The target was a DUF2769 domain-containing protein, possibly a single domain of it: MEEERLAICEKCGIYNCMRNLCNSSLYINPDNNTVSDTKKKGYIKGCGCYIPTKIKRESNHCPANKW

The starting antibody Fv, numbered sequentially along its heavy (H:) and light (L:) chains, with unprefixed residues belonging to the target: VH: QVQLVESGGVVVQPGGSLRLSCAASGFTIKYYVMHWVRQAPGKGLEWVSLIMKVGSASHYSDSVKGRFTISRDNSKNSLYLQMNSLRTEDTALYYCAKTPYSEERSLGESAWGQGTLVTVSS VL: QSVLTQPPSASGTPGQRVTISCSGSSAISDDDIINWYQHLPGTAPKLLIYSNSNRASGVPDRFSGSKSGTSASLAISGLQSEDEADYYCAADGNNNNLVFGGGTKLTVL

All structures were computed, and the effect of each change was judged from the predicted interface rather than measured.

Round 1 changed H:Val54 to Gln, H:Ala57 to Tyr and L:Asn94 to Phe. Predicted binding was far weaker, and the starting design remained the incumbent. H:Val54, in CDR-H2, had rested against the target's helical Glu3, Leu6 and Glu10, while the other two residues only grazed the target. The variant could not be placed reliably, so contacts offered no explanation.

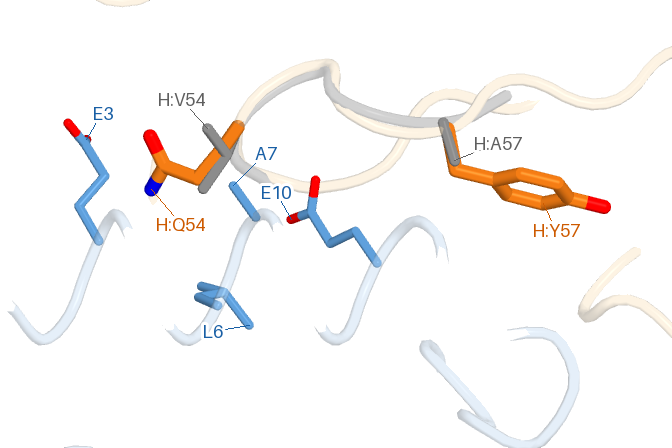
H:Val54 to Gln and H:Ala57 to Tyr, overlaid on the earlier pose near Glu3, Leu6, Ala7 and Glu10, with old side chains gray, new ones orange and target residues blue. The close-ups each come from a single predicted structure, whose polar contacts are dashed; the text follows the consensus of the predictions, so the two can differ.

Round 2 changed H:Tyr101 to Phe, H:Ser102 to Asp and L:Asp31 to Tyr. Predicted affinity rose, and this became the incumbent. In CDR-H3, H:Phe101 kept the contact with Met18 and added Arg19, while H:Asp102 hydrogen-bonded to Asn20, which the serine had only brushed. In CDR-L1, L:Tyr31 preserved the backbone hydrogen bond to Arg19 and reached Ser25. Although L:Leu98 loosened from Met18, fuller coverage of this target loop probably helped; the credit could not be divided.

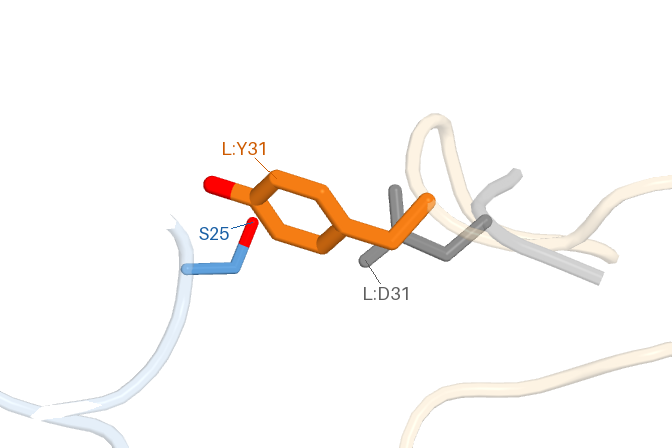
L:Asp31 to Tyr, beside the target's Ser25.

Round 3 changed H:Phe101 to Tyr, H:Asp102 to Glu, H:Glu104 to Asp and L:Gly93 to Leu. Predicted binding held about level, and the incumbent stayed. H:Glu102 still bonded to Asn20, and H:Asp104 kept a hydrogen bond to Tyr50 while also lying against it, suggesting that either length of acid could serve. H:Tyr101 eased away from Met18 and Arg19, and L:Leu93 lost glycine's backbone bond to Asn16. L:Asp92 traded its bonds to Arg19 for one to Asn16.

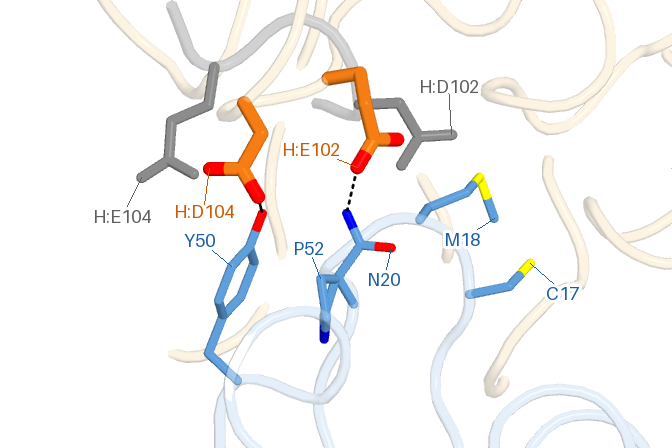
H:Asp102 to Glu and H:Glu104 to Asp, with the target's Cys17, Met18, Asn20, Tyr50 and Pro52.

Round 4 changed H:Val33 to Thr, H:Ser56 to Tyr and L:Leu98 to Arg. The set was predicted to impair binding severely and was dropped. H:Val33 had touched Cys17, L:Leu98 had bordered Met18, and H:Ser56 had nestled against Ala7, Glu10 and Lys11, hydrogen-bonding to Glu10. No dependable pose emerged. Crowding at the helix, or added polarity beside the sulfur-containing residues, might have been responsible.

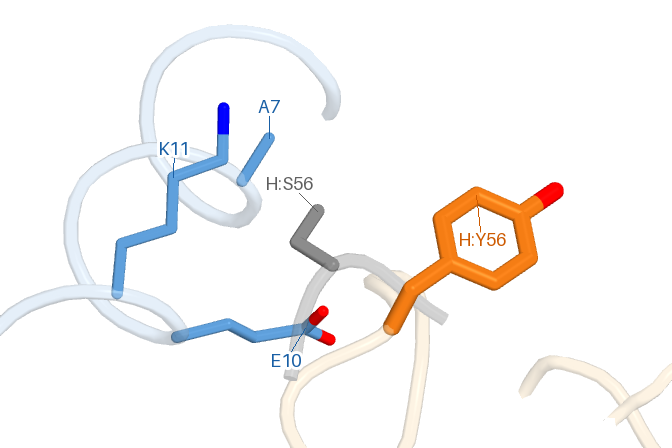
H:Ser56 to Tyr, overlaid on the earlier pose at the target's Ala7, Glu10 and Lys11.

Round 5 changed H:Met52 to Thr. This alone was predicted to improve binding, and it was carried forward. The methionine had lain across Glu10, Tyr15 and Cys17. Threonine gave up Tyr15 but kept the others and added a hydrogen bond to Glu10. Nearby, H:Ser56 gained a bond to the Ala7 backbone, while H:Gly55 lost its backbone bond to Glu10. A short side chain offering a hydroxyl to the carboxylate apparently suited this spot better than a long nonpolar one.

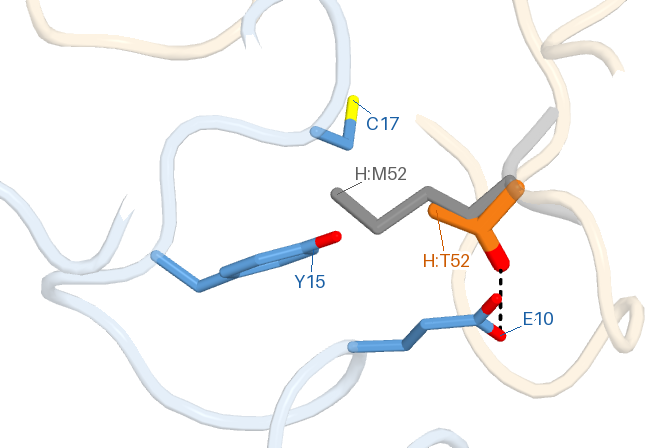
H:Met52 to Thr, among the target's Glu10, Tyr15 and Cys17.

Round 6 changed H:Val54 to Lys, H:Glu103 to Asp, L:Tyr31 to Gly and L:Asn94 to Tyr. Predicted affinity fell, so the incumbent stood. H:Lys54 kept valine's contacts and formed a salt bridge with Glu3, and H:Asp103 remained peripheral. However, L:Gly31 retained only the backbone bond to Arg19, whereas the incumbent's tyrosine had covered Arg19 and Asn23 and bonded to Asn16 and Asn23. L:Tyr94 also lost asparagine's bond to Asn23. These light-chain losses plausibly outweighed the new charge pair.

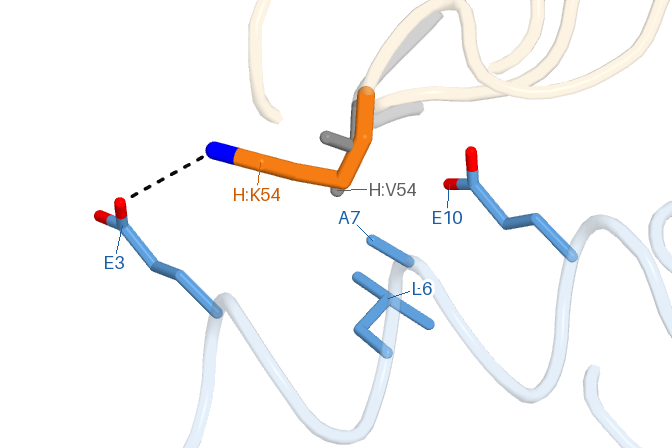
H:Val54 to Lys, facing the target's Glu3, Leu6, Ala7 and Glu10.

Round 7 changed H:Thr52 to Tyr, H:Val54 to Leu, H:Arg105 to Ser and L:Asp92 to Asn. Predicted binding weakened sharply, and none of these was kept. H:Tyr52 reached Tyr15 but forfeited the hydrogen bond to Glu10, while H:Leu54 extended its contacts to Ala7. H:Ser105 let go of Tyr50, and L:Asn92 stayed on Met18 without aspartate's salt bridge and backbone bond to Arg19. H:Asp102 also lost Asn20. Since round 5 had favored a small residue at H:52, the ring there was a reasonable suspect.

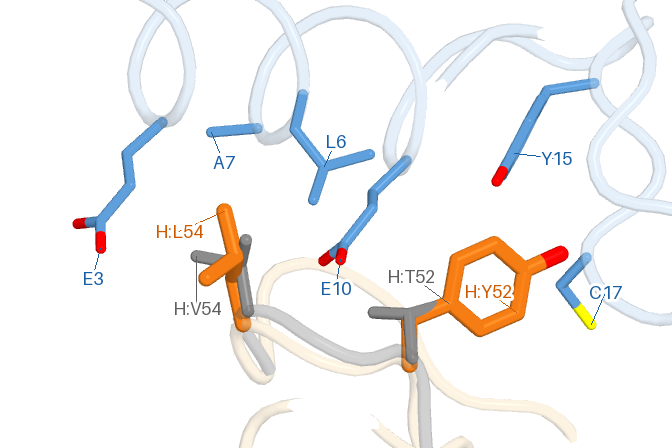
H:Val54 to Leu and H:Thr52 to Tyr, with the target's Glu3, Leu6, Ala7, Glu10, Tyr15 and Cys17.

Round 8 changed L:Asn97 to Asp. Predicted affinity hardly moved, and the asparagine was retained. Both side chains merely skimmed Met18, so the added charge in this part of CDR-L3 seemed to have little to act on.

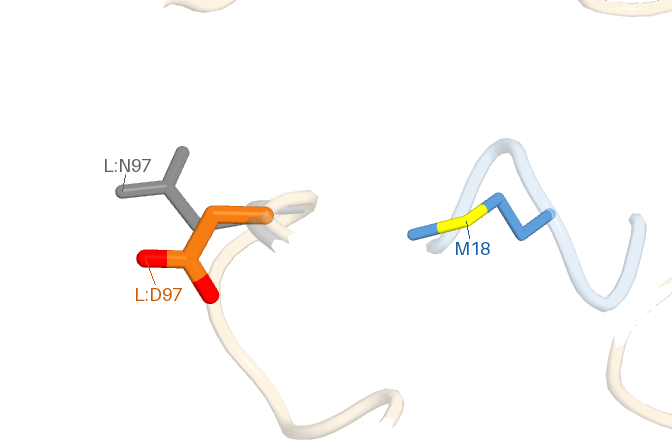
L:Asn97 to Asp, near the target's Met18.

Round 9 changed H:Thr52 to Tyr, H:Lys53 to Ser, H:Gly55 to Arg and H:Phe101 to Ser. The result was a steep fall in predicted affinity, and the incumbent stayed. The changes removed threonine's bond to Glu10, the lysine that touched Leu6 and bonded to Asn20, and the ring on Met18, while adding bulk beside Glu10. With the variant's placement uncertain, the loss could not be traced to any one of them.

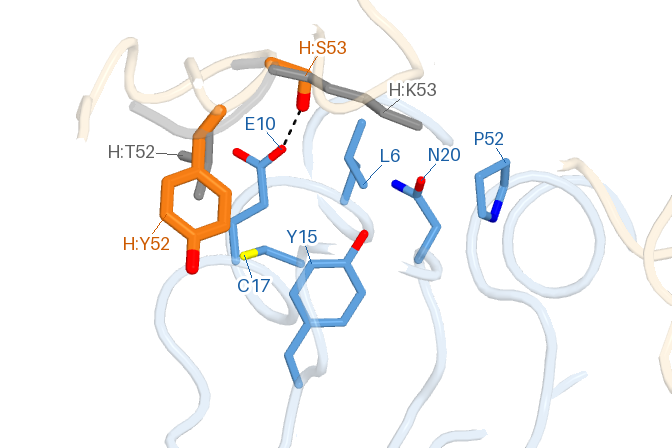
H:Thr52 to Tyr and H:Lys53 to Ser, with the target's Leu6, Glu10, Tyr15, Cys17, Asn20 and Pro52.

Round 10 changed H:Arg105 to Asn. Predicted binding was essentially unchanged, and the arginine remained. It had leaned on Tyr50, whereas asparagine found no lasting partner. That contact therefore appeared dispensable, which also made its loss an unlikely cause of the result in round 7.

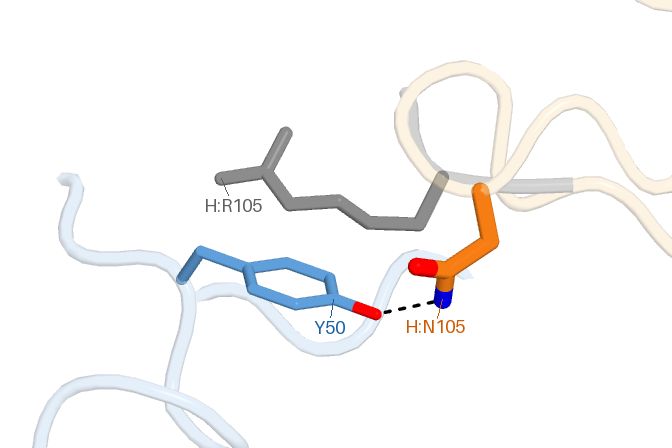
H:Arg105 to Asn, near the target's Tyr50.

Round 11 changed H:Gly55 to Gln, L:Gly93 to Leu and L:Asn94 to Trp. Together they were predicted to impair binding greatly and were discarded. L:Trp94 exchanged the hydrogen bond to Asn23 for broad contact with Ile14, Asn16, Arg19, Leu21, Cys22, Asn23 and Leu26. L:Leu93 made a backbone bond to Asn16, and H:Gln55, like glycine, scarcely met Glu10. The contacts did not account for so large a drop, but they showed that touching more of the target need not improve a prediction.

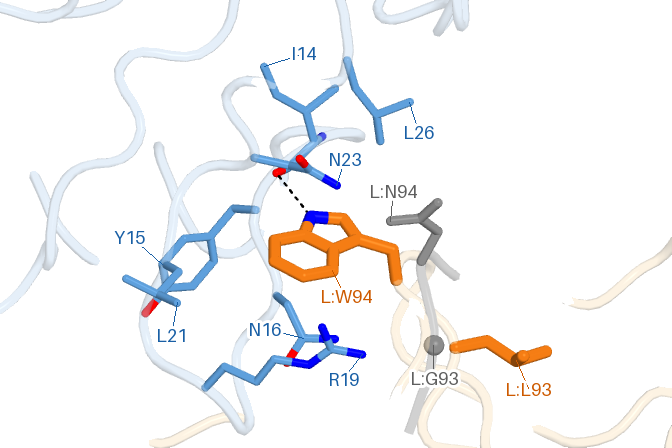
L:Asn94 to Trp and L:Gly93 to Leu, with the target's Ile14, Tyr15, Asn16, Arg19, Leu21, Asn23 and Leu26.

Round 12 changed H:Gly55 to Tyr, H:Ser56 to Tyr, H:Glu103 to Gln and L:Gly93 to His. Predicted binding was weaker, leaving the incumbent in place. H:Tyr55 took over the Ala7, Glu10 and Lys11 surface, while H:Tyr56 lost serine's hydrogen bonds and hardly reached the helix. H:Gln103 and L:His93 made little or no contact, and both H:Lys53 and H:Asp102 lost Asn20. Aromatic packing seemed a poor substitute for these polar contacts.

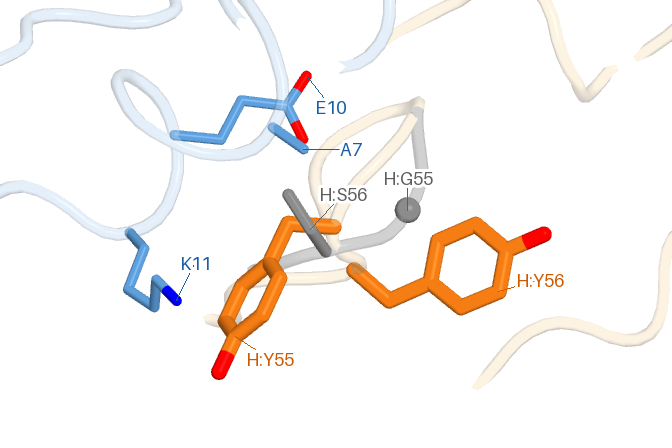
H:Ser56 to Tyr and H:Gly55 to Tyr, by the target's Ala7, Glu10 and Lys11.

Round 13 changed H:Ser56 to Arg, H:Arg105 to Asn, L:Asp92 to Arg and L:Gly93 to Thr. Predicted affinity dropped heavily, and the variant, which had no trustworthy pose, was set aside. H:Asn105 had been harmless alone, which pointed to the other changes. L:Arg92 put a positive charge where aspartate had paired with Arg19, and H:Arg56 put a long chain into serine's close fit against the helix. Repulsion and crowding were both plausible.

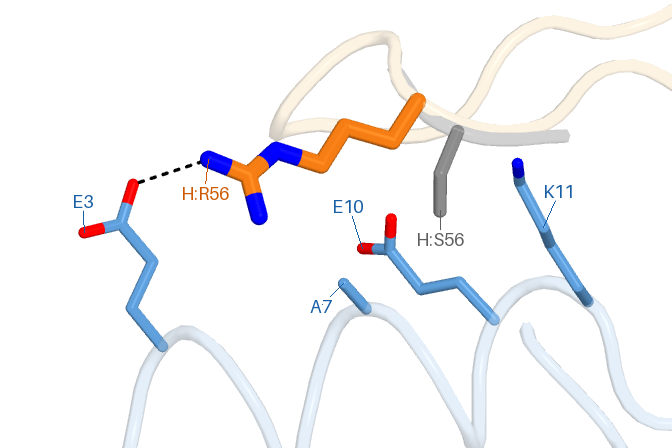
H:Ser56 to Arg, overlaid on the earlier pose near the target's Glu3, Ala7, Glu10 and Lys11.

Round 14 changed H:Val54 to Leu, H:Glu103 to Asp, H:Ser110 to Asp and L:Asp92 to Asn. Predicted binding was stronger, and this became the incumbent. H:Leu54 added Ala7 to valine's contacts on the helix. L:Asn92 gave up the salt bridge but hydrogen-bonded to Asn16 and Arg19, keeping Met18 and the backbone bond to Arg19. L:Gly93 and H:Asp102 also engaged Arg19, while neither new aspartate held a steady contact. The leucine and asparagine were the likeliest contributors, though neither was tested alone. Both had appeared in round 7, which strengthened the suspicion of H:Tyr52 there.

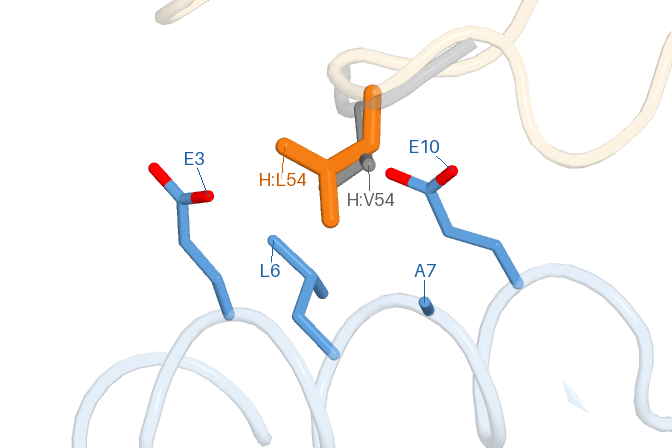
H:Val54 to Leu, against the target's Glu3, Leu6, Ala7 and Glu10.

Round 15 changed H:Glu104 to Tyr. It made no clear difference to predicted affinity and was not adopted. The glutamate had no consistent partner in the incumbent, and the new ring settled against Tyr50. As in round 10, contact with Tyr50 seemed to count for little.

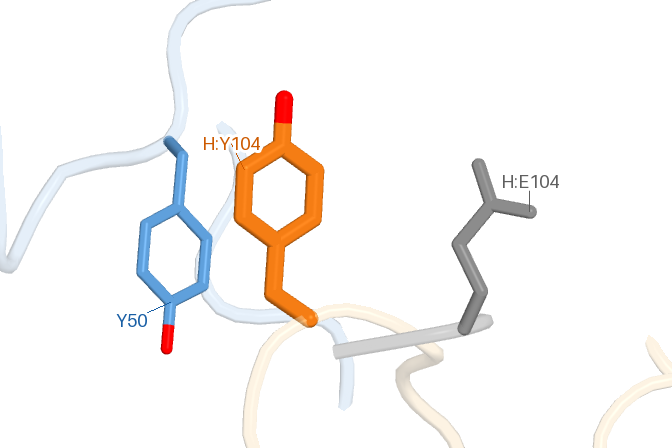
H:Glu104 to Tyr at the target's Tyr50, with the earlier binder overlaid on the new pose.

Round 16 changed H:Leu50 to Arg, H:Thr52 to Val, H:Leu54 to Thr and H:Gly55 to Asp. Binding was predicted to be much weaker, and the incumbent held. No credible pose was found, leaving only chemical inference. H:Arg50 brought charge to where leucine had met Cys17 and Met18, H:Val52 lacked the hydroxyl for Glu10, H:Thr54 offered the helix less nonpolar surface, and H:Asp55 set an acid near Glu10.

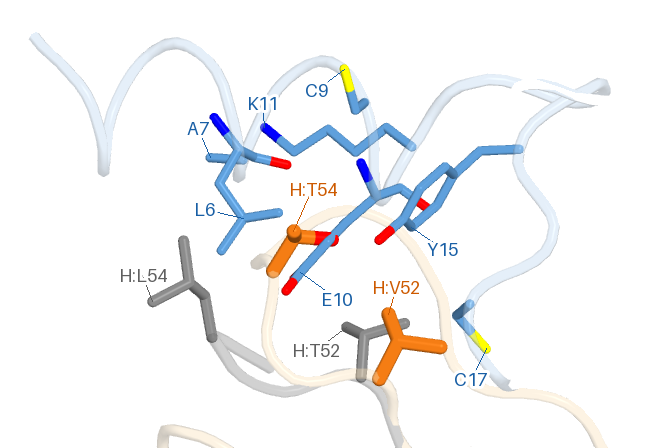
H:Leu54 to Thr and H:Thr52 to Val, overlaid on the earlier pose with the target's Leu6, Ala7, Cys9, Glu10, Lys11, Tyr15 and Cys17.

Round 17 changed H:Leu50 to Ile, L:Asn92 to Gly and L:Asn96 to Asp. Predicted affinity fell a long way, and the changes were rejected. H:Ile50 kept Met18 but lost Cys17, and L:Gly92 lost the bonds to Asn16 and Arg19. L:Asn96 had touched Cys17 and bonded to the backbone of Tyr15 and Cys17, whereas L:Asp96 disengaged, perhaps because a carboxylate cannot donate hydrogen bonds as an amide does. All three changes thus loosened the hold on the same target loop.

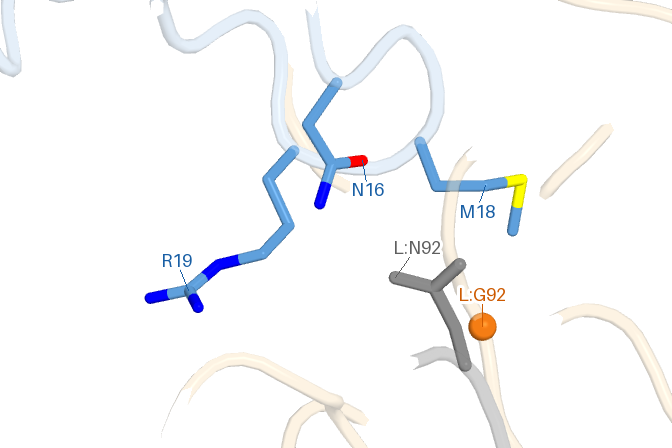
L:Asn92 to Gly, with the target's Asn16, Met18 and Arg19.

The best design was the incumbent from round 14, which combined the changes of rounds 2, 5 and 14. It had a confidently modelled interface and far stronger predicted binding than the start.

Its sequence was: VH: QVQLVESGGVVVQPGGSLRLSCAASGFTIKYYVMHWVRQAPGKGLEWVSLITKLGSASHYSDSVKGRFTISRDNSKNSLYLQMNSLRTEDTALYYCAKTPFDDERSLGEDAWGQGTLVTVSS VL: QSVLTQPPSASGTPGQRVTISCSGSSAISDYDIINWYQHLPGTAPKLLIYSNSNRASGVPDRFSGSKSGTSASLAISGLQSEDEADYYCAANGNNNNLVFGGGTKLTVL

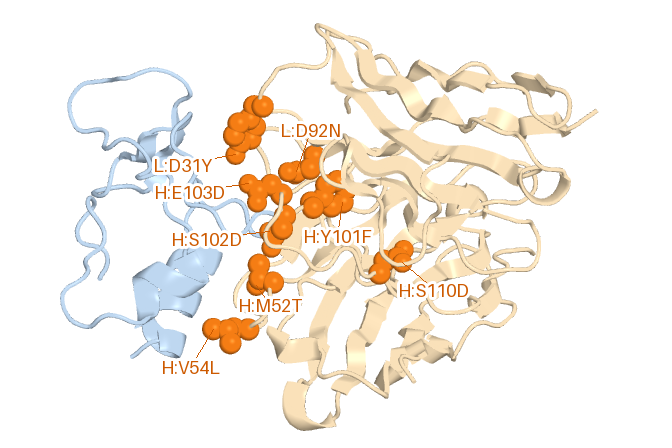
The whole final complex, with the target pale blue, the binder pale orange and side chains that differ from the start as orange spheres.

The predictions favored a binder that held both the helix around Glu10 and the loop from Tyr15 to Asn23. At the helix, they favored small hydroxyl side chains, H:Thr52 and H:Ser56, bonding to Glu10, backed by backbone bonds from CDR-H2 and by nonpolar H:Leu54 spanning Glu3, Leu6 and Ala7. Only the threonine's benefit was shown in isolation.

At the loop, the favored design covered Cys17 and Met18 with H:Val33, H:His35, H:Leu50 and H:Phe101, and laid L:Tyr31 and L:Ile33 against Arg19. Around these it placed hydrogen-bonding side chains: H:Lys53 and H:Asp102 for Asn20, L:Asn92 for Asn16 and Arg19, L:Asn94 for Asn23, and L:Asn96 for the target's backbone.

Variants with bulky replacements at H:52 or H:56, anything larger than glycine at H:55, aromatics at L:94, or arginine at H:50, L:92 or L:98 all had weaker predicted binding, although each of these came with other changes. Extra contact with Tyr50 brought no clear predicted gain, and neither a new salt bridge nor a broader contact surface rescued a variant that gave up existing hydrogen bonds.